# Tuning an antibody against a DUF982 protein

The target is a DUF982 domain-containing protein from Brucellaceae, and the binder is an antibody Fv. Every structure here is computed, and every verdict on binding is a prediction from those models, not a measurement.

Target sequence: MPFRGNKYQGTYAPEDLRVLQVAYNRCCAVLDRCPTTHEDKEILARAIIRTYVSGAHDPDKIAEIVAKLELARV

Starting design: VH: EVQLQESGAELVRPGTSVKMSCKAAGYTFTDYVMGWVKQRPGHGLEWIGDILPENGVTNYNEKFKGKATLTADTSSSTAYMQLSSLTSEDSALYYCARGLDDTTRYYGYWGQGTLVTVSA VL: DIVMTQSPASLSASVGETVTITCRASENIYNQLTWYQQKQGKSPQLLVYNANNLAEGVPSRFSGSGSGTQFSLKINSLQPEDFGSYYCQHYGSSLRTFGTGTKLEIK

This is the structural model for those sequences.
């Protein structure tokens, strides 16, 4: 799971990490991807994070935004 | 090398609007948050808001909602800030700043600033 | 809304001295604190992130410490190039709040 490394634990409060994890899992579900094994999991996680830090905090909204952009790239 | 080049100084009248730019180079413009910061002499630094260019998501300081509008043009790698209904309180130096990396919430790179002077 | 208060507001010191600047948050901000240095007429520059990590290229005479509500920036063996203003910044989920600033003058 992407949000468990030392990089994130020191940078984000526990509530932030919970929102990010929910958003990531929901985005993977929309994209029909395995959240732990997909080759682009880190790229997707970074997209989730930067959407969060720029102002979107509802995990469903974040997942929708990121999934839409990811589907448009493919 | 990351470069942020802001537009030139502005002398404007009260009640009008001004739009300034921040042209980015040396990185993938879409993937990094761009923030905007106000500095008045003797008042320190004040955060205005952030934008993520890839999706247009913004986050504003409540004090600047309705005052500042952040936009980005991905084809030109340029972020914009528009200030509306200008008053003398808006006379300041305005910086654009990019996150240290694509997931950080603090600024690693800063433009040189755009001076705005609001004068009757 | 988080208030970030720095002390002292201004400070004079001689080259070679050790100085400490403090930043107090009105509520727990964990380690979500950054220090910036702004030299006269220049843009701010990142100095310390996550309370105690030096940014790349920052001399080891700078160190950050603290967590929760009390934070410090320490400058050992002050150099002429260290004068200017120092700002702490909290970065939360929604807000970016700068401290009130500390002006460091070299005697």

Numbering runs sequentially along each chain, with no antibody scheme. Antibody residues are labelled heavy or light; all others belong to the target.

The heavy chain starts out against the target helix carrying Arg46, Arg50 and Ser54. Heavy Asp31, Glu54 and Asp102 form salt bridges with Arg50, and heavy Asp102 also pairs with Arg46. Heavy Thr103 and Arg105 reach the stretch from Gly10 to Asp16, where the light chain's CDR-L1 also rests.

1. Binding by the mutant with heavy Asn55 to Arg and light Arg96 to Lys is predicted to trail the starting design by far. Heavy Asn55 hydrogen-bonds to Thr51 and lies against Ile65, while light Arg96 bonds to the Val53 backbone. The mutant has no reliable pose, but its added positive charge near Arg50 may be unwelcome.

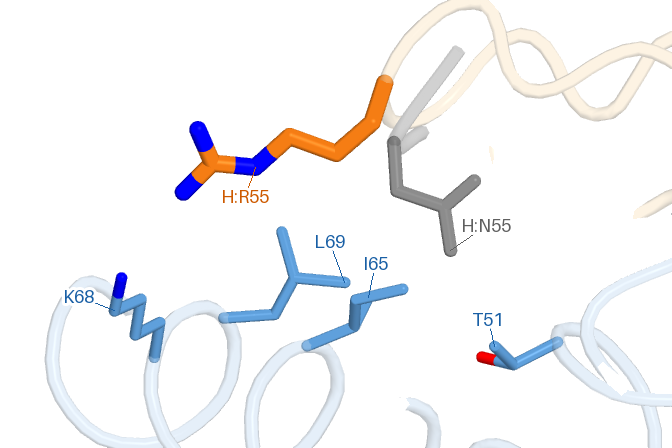
Heavy Asn55 to Arg near Thr51, Ile65 and Leu69, with the old side chain gray, the new one orange and target residues blue. Each close-up shows one of several predicted models, with close polar atoms joined by dashes; the text counts only contacts that most of the models share.

2. Under heavy Arg105 to Phe and light Arg96 to Ile, predicted affinity falls sharply. Heavy Arg105 pairs with Asp16, bonds to the Thr11 backbone and touches Tyr12 and Val53. Neither hydrophobic replacement can supply arginine's polar bonds, a plausible reason the model finds no convincing placement.

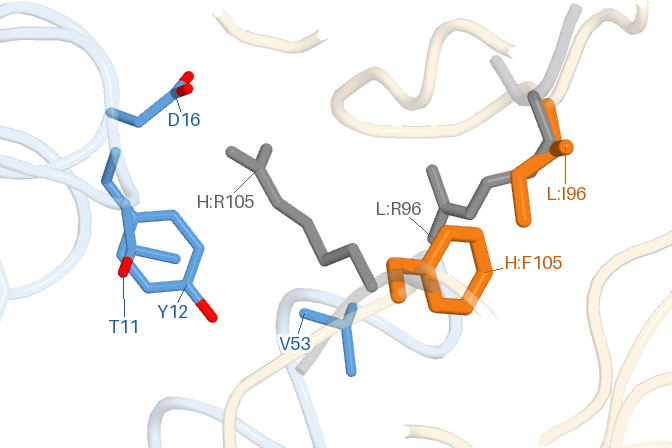
Heavy Arg105 to Phe and light Arg96 to Ile, with Thr11, Tyr12, Asp16 and Val53.

3. With heavy Ile51 to Val, the modelled complex seems about as tightly bound. Isoleucine only grazes Ser54, so there is little to lose when the shorter valine falls out of contact. The starting design stays.

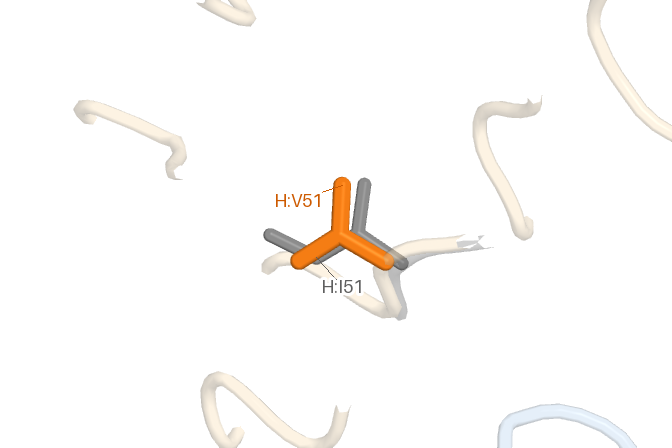
Heavy Ile51 to Val, with no target residue close enough to draw.

4. Introducing heavy Leu52 to Gln and heavy Asp102 to Trp is expected to lower binding. The leucine rests on Arg50 and Ser54, and the aspartate pairs with Arg46 and Arg50. The pose becomes uncertain; lost packing, lost charge or both could be responsible.

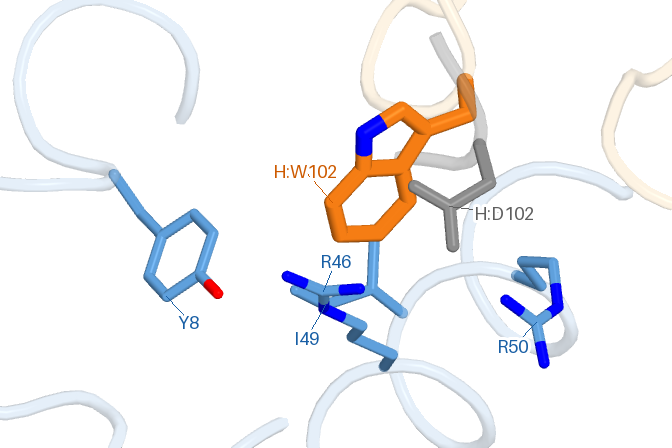
Heavy Asp102 to Trp beside Tyr8, Arg46, Ile49 and Arg50.

5. Predicted binding with heavy Ile51 to Ser and heavy Asn59 to Ala resembles that of the starting design. Alanine keeps the hydrogen bond to Ser54, which runs between backbones and needs no particular side chain. Light contacts with Ser54 and Gly55 fade, as does heavy Arg105's bond to Thr11, at no apparent net cost. Neither mutation is kept.

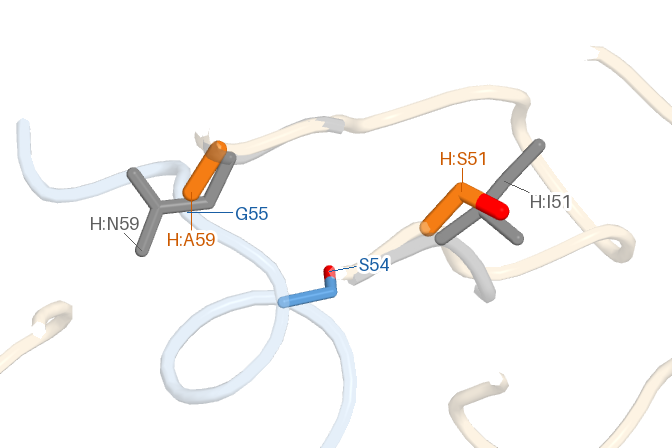
Heavy Asn59 to Ala and Ile51 to Ser, with Ser54 and Gly55.

6. Under light Tyr91 to His and light Arg96 to Lys, computed affinity moves upward, making this the best design so far. The contacts do not explain it: neither new residue steadily touches the target, and the bonds from light Arg96 to Val53 and heavy Arg105 to Thr11 disappear. Lysine's acceptability here does cast suspicion on heavy Arg55 in the first mutant.

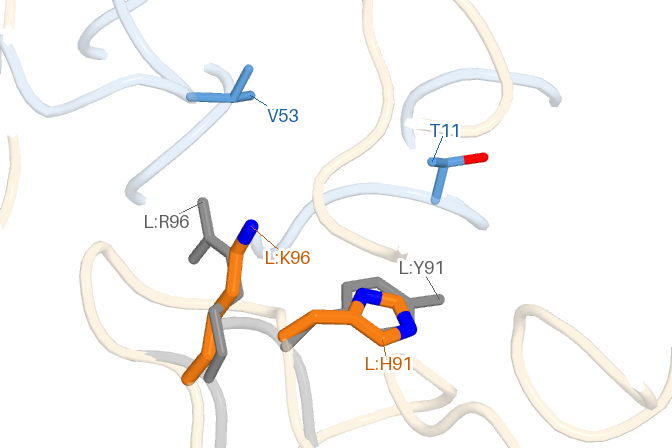
Light Arg96 to Lys and Tyr91 to His, with Thr11 and Val53.

7. With heavy Glu54 to Tyr and light Gln32 to Met, the modelled complex seems more loosely bound. Tyrosine keeps the contact with Leu69 but gives up the salt bridge to Arg50. Methionine settles against Thr11, Tyr12 and Ala13, which glutamine only brushes, and several heavy-chain contacts shift. The extra packing may not repay the lost charge pair.

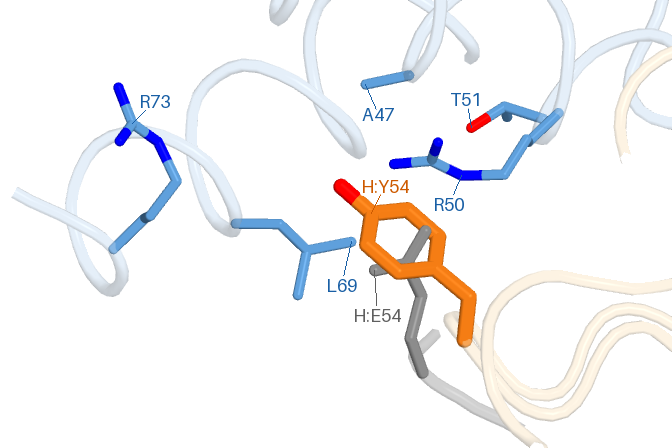
Heavy Glu54 to Tyr near Arg50, Thr51, Leu69 and Arg73.

8. Introducing heavy Asn55 to Tyr, light Gln32 to His and light Gly92 to Ala is predicted to lower binding greatly. No dependable pose emerges. A rigid ring may fit poorly where heavy Asn55 meets Thr51 and Ile65, though the light-chain changes, at positions with little or no contact, cannot be cleared.

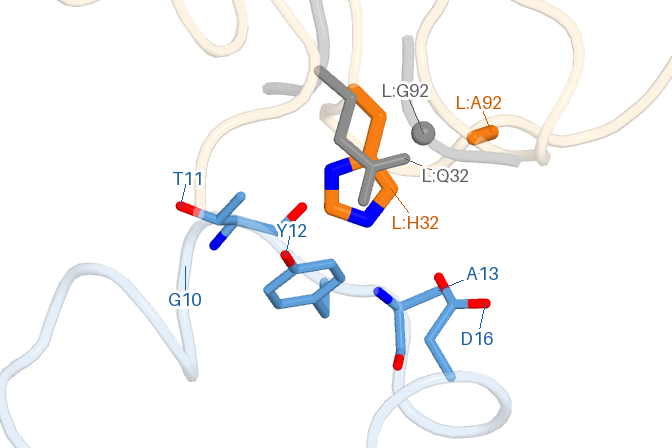
Light Gln32 to His and Gly92 to Ala beside Gly10 through Ala13 and Asp16.

9. Computed binding with heavy Leu100 to Ile, heavy Thr103 to Val and light Tyr30 to Asn falls far behind the best design so far. Heavy Leu100 has no lasting contact, heavy Thr103 touches Arg46 and Ile49 and shares a backbone hydrogen bond with Tyr12, and light Tyr30 covers Ala13 and Pro14. Rings stack well on proline, so that loss may matter, but the pose is too uncertain to tell.

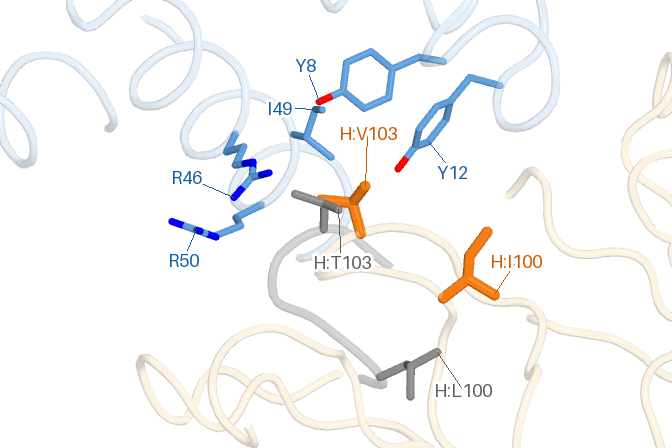
Heavy Thr103 to Val and Leu100 to Ile, with Tyr12, Arg46, Ile49 and Arg50.

10. Under heavy Leu52 to Gly, heavy Asn55 to Tyr and light Tyr30 to Lys, predicted affinity declines. Glycine leaves no side chain to meet Arg50 and Ser54, and the residues facing Thr51 and Pro14 change too. Without a trustworthy pose, the blame cannot be divided.

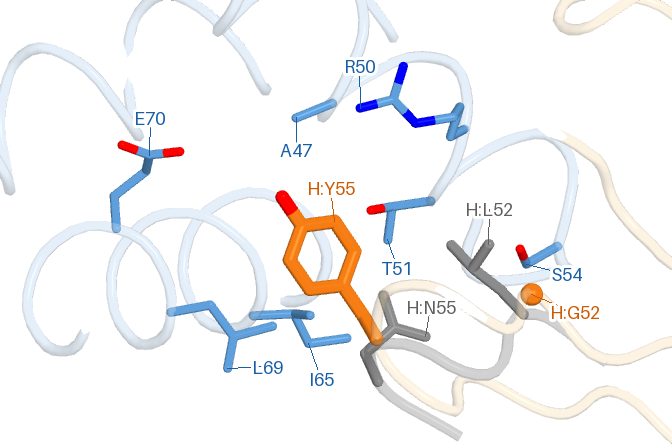
Heavy Asn55 to Tyr and Leu52 to Gly near Arg50, Thr51, Ser54 and Ile65.

11. With heavy Leu52 to Glu, heavy Asn59 to Thr and light Tyr30 to Arg, the complex is predicted to be much more loosely bound. The originals touch Arg50 and Ser54, Gly55, and Ala13 and Pro14, respectively. The pose is again unresolved. An acid near Arg50 sounds attractive, but it may be costly to bury in leucine's place.

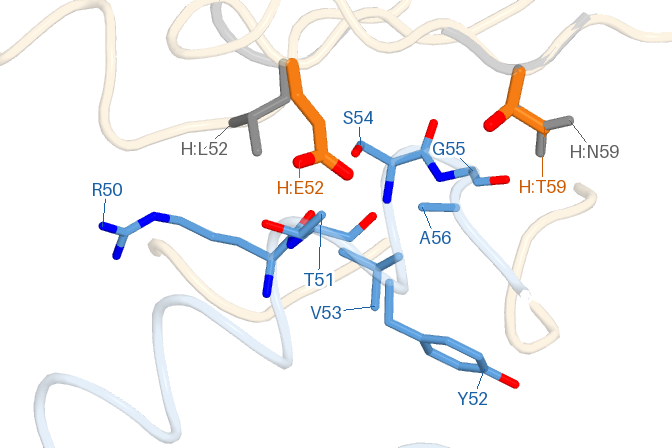
Heavy Leu52 to Glu and Asn59 to Thr, laid onto the earlier design's pose beside Arg50 through Ala56.

12. Introducing light Asn31 to Tyr and light Gln32 to Thr is expected to weaken binding. Asparagine's hydrogen bond to the Gly10 backbone gives way to a glancing touch. Threonine meets Tyr12 and light Asn50 gains a bond to Thr11, apparently without making up the difference. This loop backbone may suit a small amide better than a ring.

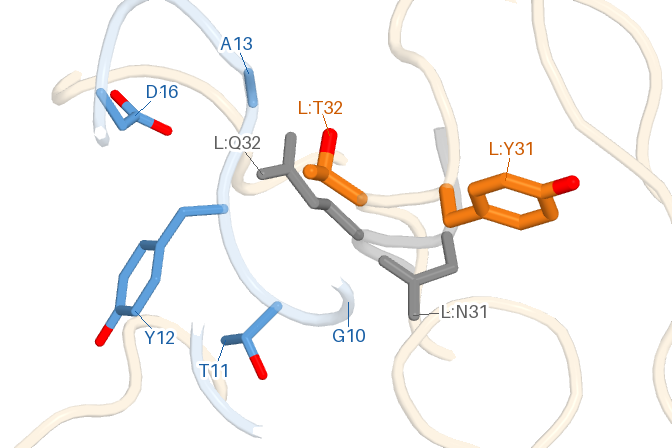
Light Gln32 to Thr and Asn31 to Tyr, with Gly10 through Ala13 and Asp16.

13. Predicted binding with heavy Asp31 to Thr, heavy Val33 to Trp and light Asn50 to Thr trails the best design so far badly. The originals sit against Arg50, against Ser54 and just within reach of Thr11, respectively. The model cannot place the mutant securely; tryptophan may crowd the helix, and the lost acid may also count.

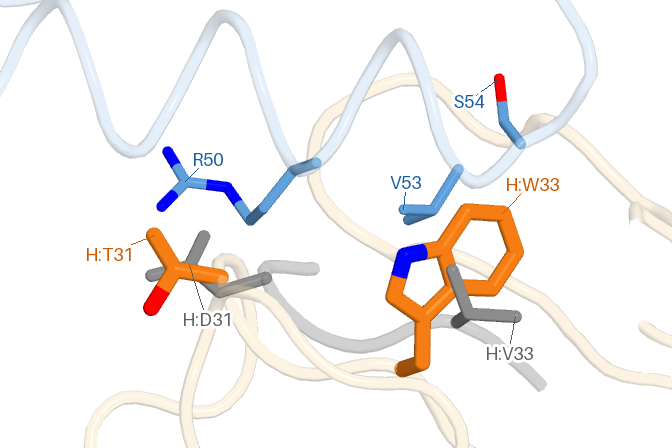
Heavy Val33 to Trp and Asp31 to Thr, with Arg50, Val53 and Ser54.

14. Under heavy Leu52 to Tyr, heavy Arg105 to Lys and light Gly92 to Glu, computed affinity drops steeply. No clear pose remains. Tyrosine may be too bulky against Arg50 and Ser54, and lysine keeps its charge but lacks the flat guanidinium that pairs with Asp16. Light Gly92 has no steady contact to lose.

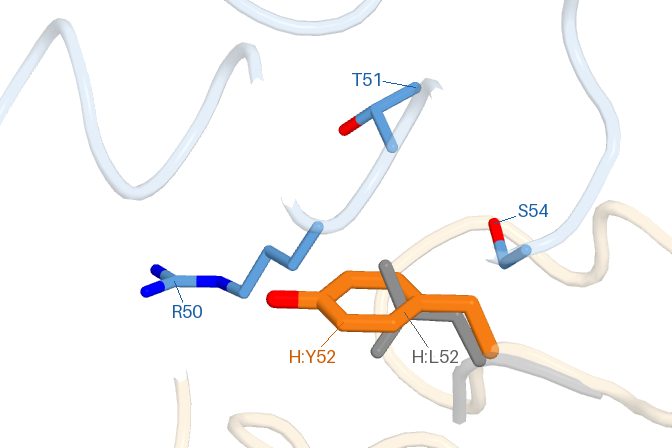
Heavy Leu52 to Tyr, laid onto the earlier design's pose beside Arg50, Thr51 and Ser54.

15. With heavy Asp50 to Gln, heavy Asn55 to Met and heavy Val57 to Phe, the modelled complex seems about as tightly bound. Glutamine reaches the Val53 and Ser54 backbones. Methionine trades the Thr51 hydrogen bond for packing on Thr51, Ile65 and Leu69, while phenylalanine meets Ile65 instead of Ser54 through Ala56. Gains and losses appear to cancel, and none is carried forward.

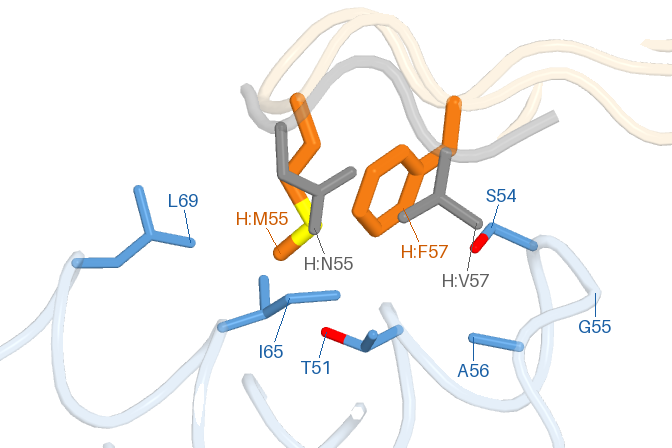
Heavy Val57 to Phe and Asn55 to Met near Thr51, Ser54, Ile65 and Leu69.

16. Introducing heavy Asn59 to Pro, heavy Gly99 to Leu and light Ala55 to Leu is predicted to raise binding, and all are kept. Proline rests on Ser54 where asparagine touched Gly55, heavy Leu99 skims Val53, and light Leu55 stays off the target. Heavy Asn55 switches its hydrogen bond from Thr51 to Ser54, and heavy Asp102 nestles against Arg46 and Arg50. Stiffer loops might help, but no single mutation can take the credit.

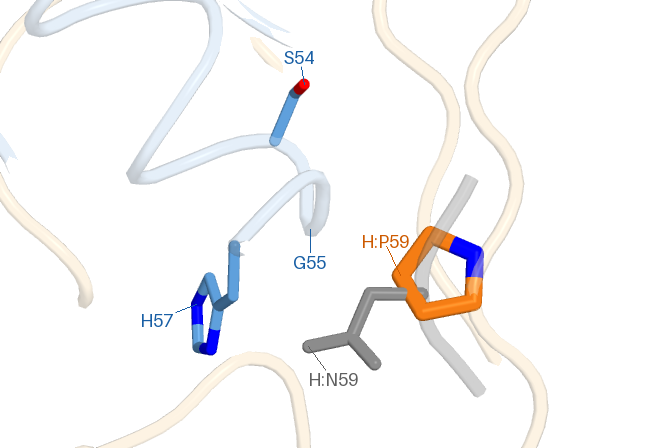
Heavy Asn59 to Pro beside Ser54, Gly55 and His57.

17. Predicted binding by the light Leu95 to Gln mutant surpasses that of the best design so far, which it replaces. Neither residue steadily contacts the target, and light Gln32 even loses a hydrogen bond to Asp16. The contacts leave this gain unexplained.

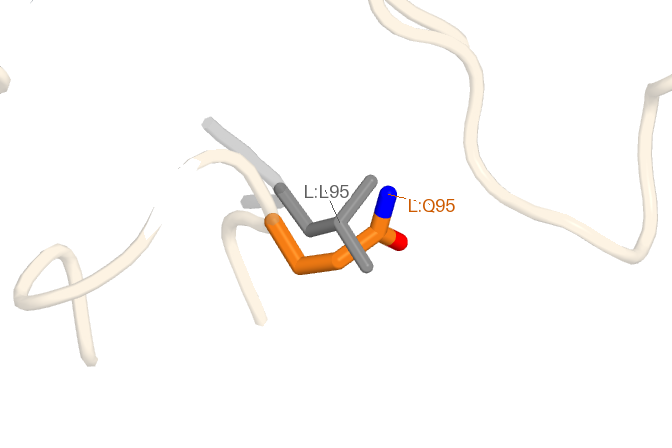
Light Leu95 to Gln, with no target residue close enough to draw.

18. Under heavy Asp102 to Leu, computed affinity plunges. Leucine is similar in shape but cannot form the salt bridges to Arg46 and Arg50, and no credible pose survives. As a lone mutation, it strongly suggests that the acid matters, in line with the tryptophan mutant here.

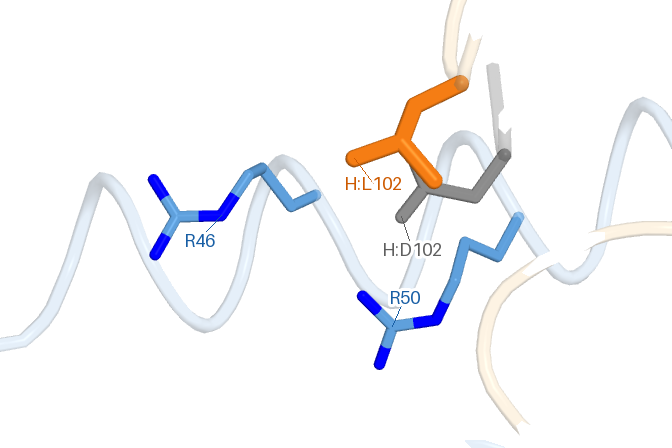
Heavy Asp102 to Leu with Arg46 and Arg50.

The best design overall is mutant 17, with a confidently modelled interface and far better predicted binding than the start. It carries heavy Asn59 to Pro and Gly99 to Leu, plus light Ala55 to Leu, Tyr91 to His, Leu95 to Gln and Arg96 to Lys.

Final design: VH: EVQLQESGAELVRPGTSVKMSCKAAGYTFTDYVMGWVKQRPGHGLEWIGDILPENGVTPYNEKFKGKATLTADTSSSTAYMQLSSLTSEDSALYYCARLLDDTTRYYGYWGQGTLVTVSA VL: DIVMTQSPASLSASVGETVTITCRASENIYNQLTWYQQKQGKSPQLLVYNANNLLEGVPSRFSGSGSGTQFSLKINSLQPEDFGSYYCQHHGSSQKTFGTGTKLEIK

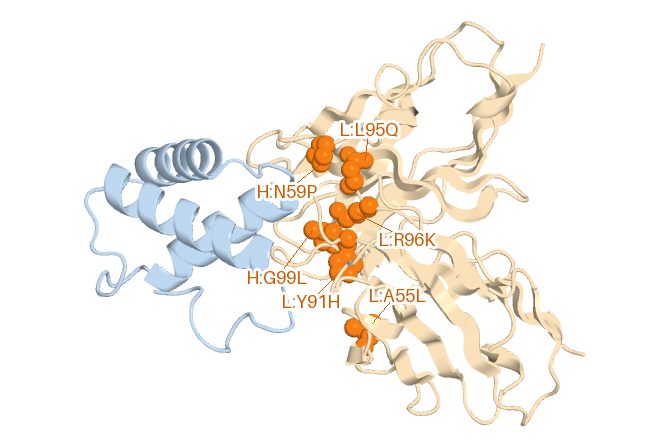
The final complex, with the target pale blue, the binder pale orange and side chains that differ from the start as orange spheres.

So what does this target want? The predictions favor acids facing Arg46 and Arg50, most clearly heavy Asp102 and probably heavy Glu54. They also favor compact packing around Ser54 from heavy Val33, Leu52 and Pro59, with Asn or Met at heavy 55. Along Gly10 to Asp16, they favor heavy Arg105 for the salt bridge, heavy Thr103 and light Asn31 and Gln32 for hydrogen bonds to the target, and light Tyr30 over Pro14. Most of these preferences rest on combined mutations, so they remain tentative.

The models argue against removing those charges, forcing large rings into heavy 33, 52 or 55, or putting arginine at heavy 55. The predicted gains come from keeping the main contacts and changing residues beside or behind them.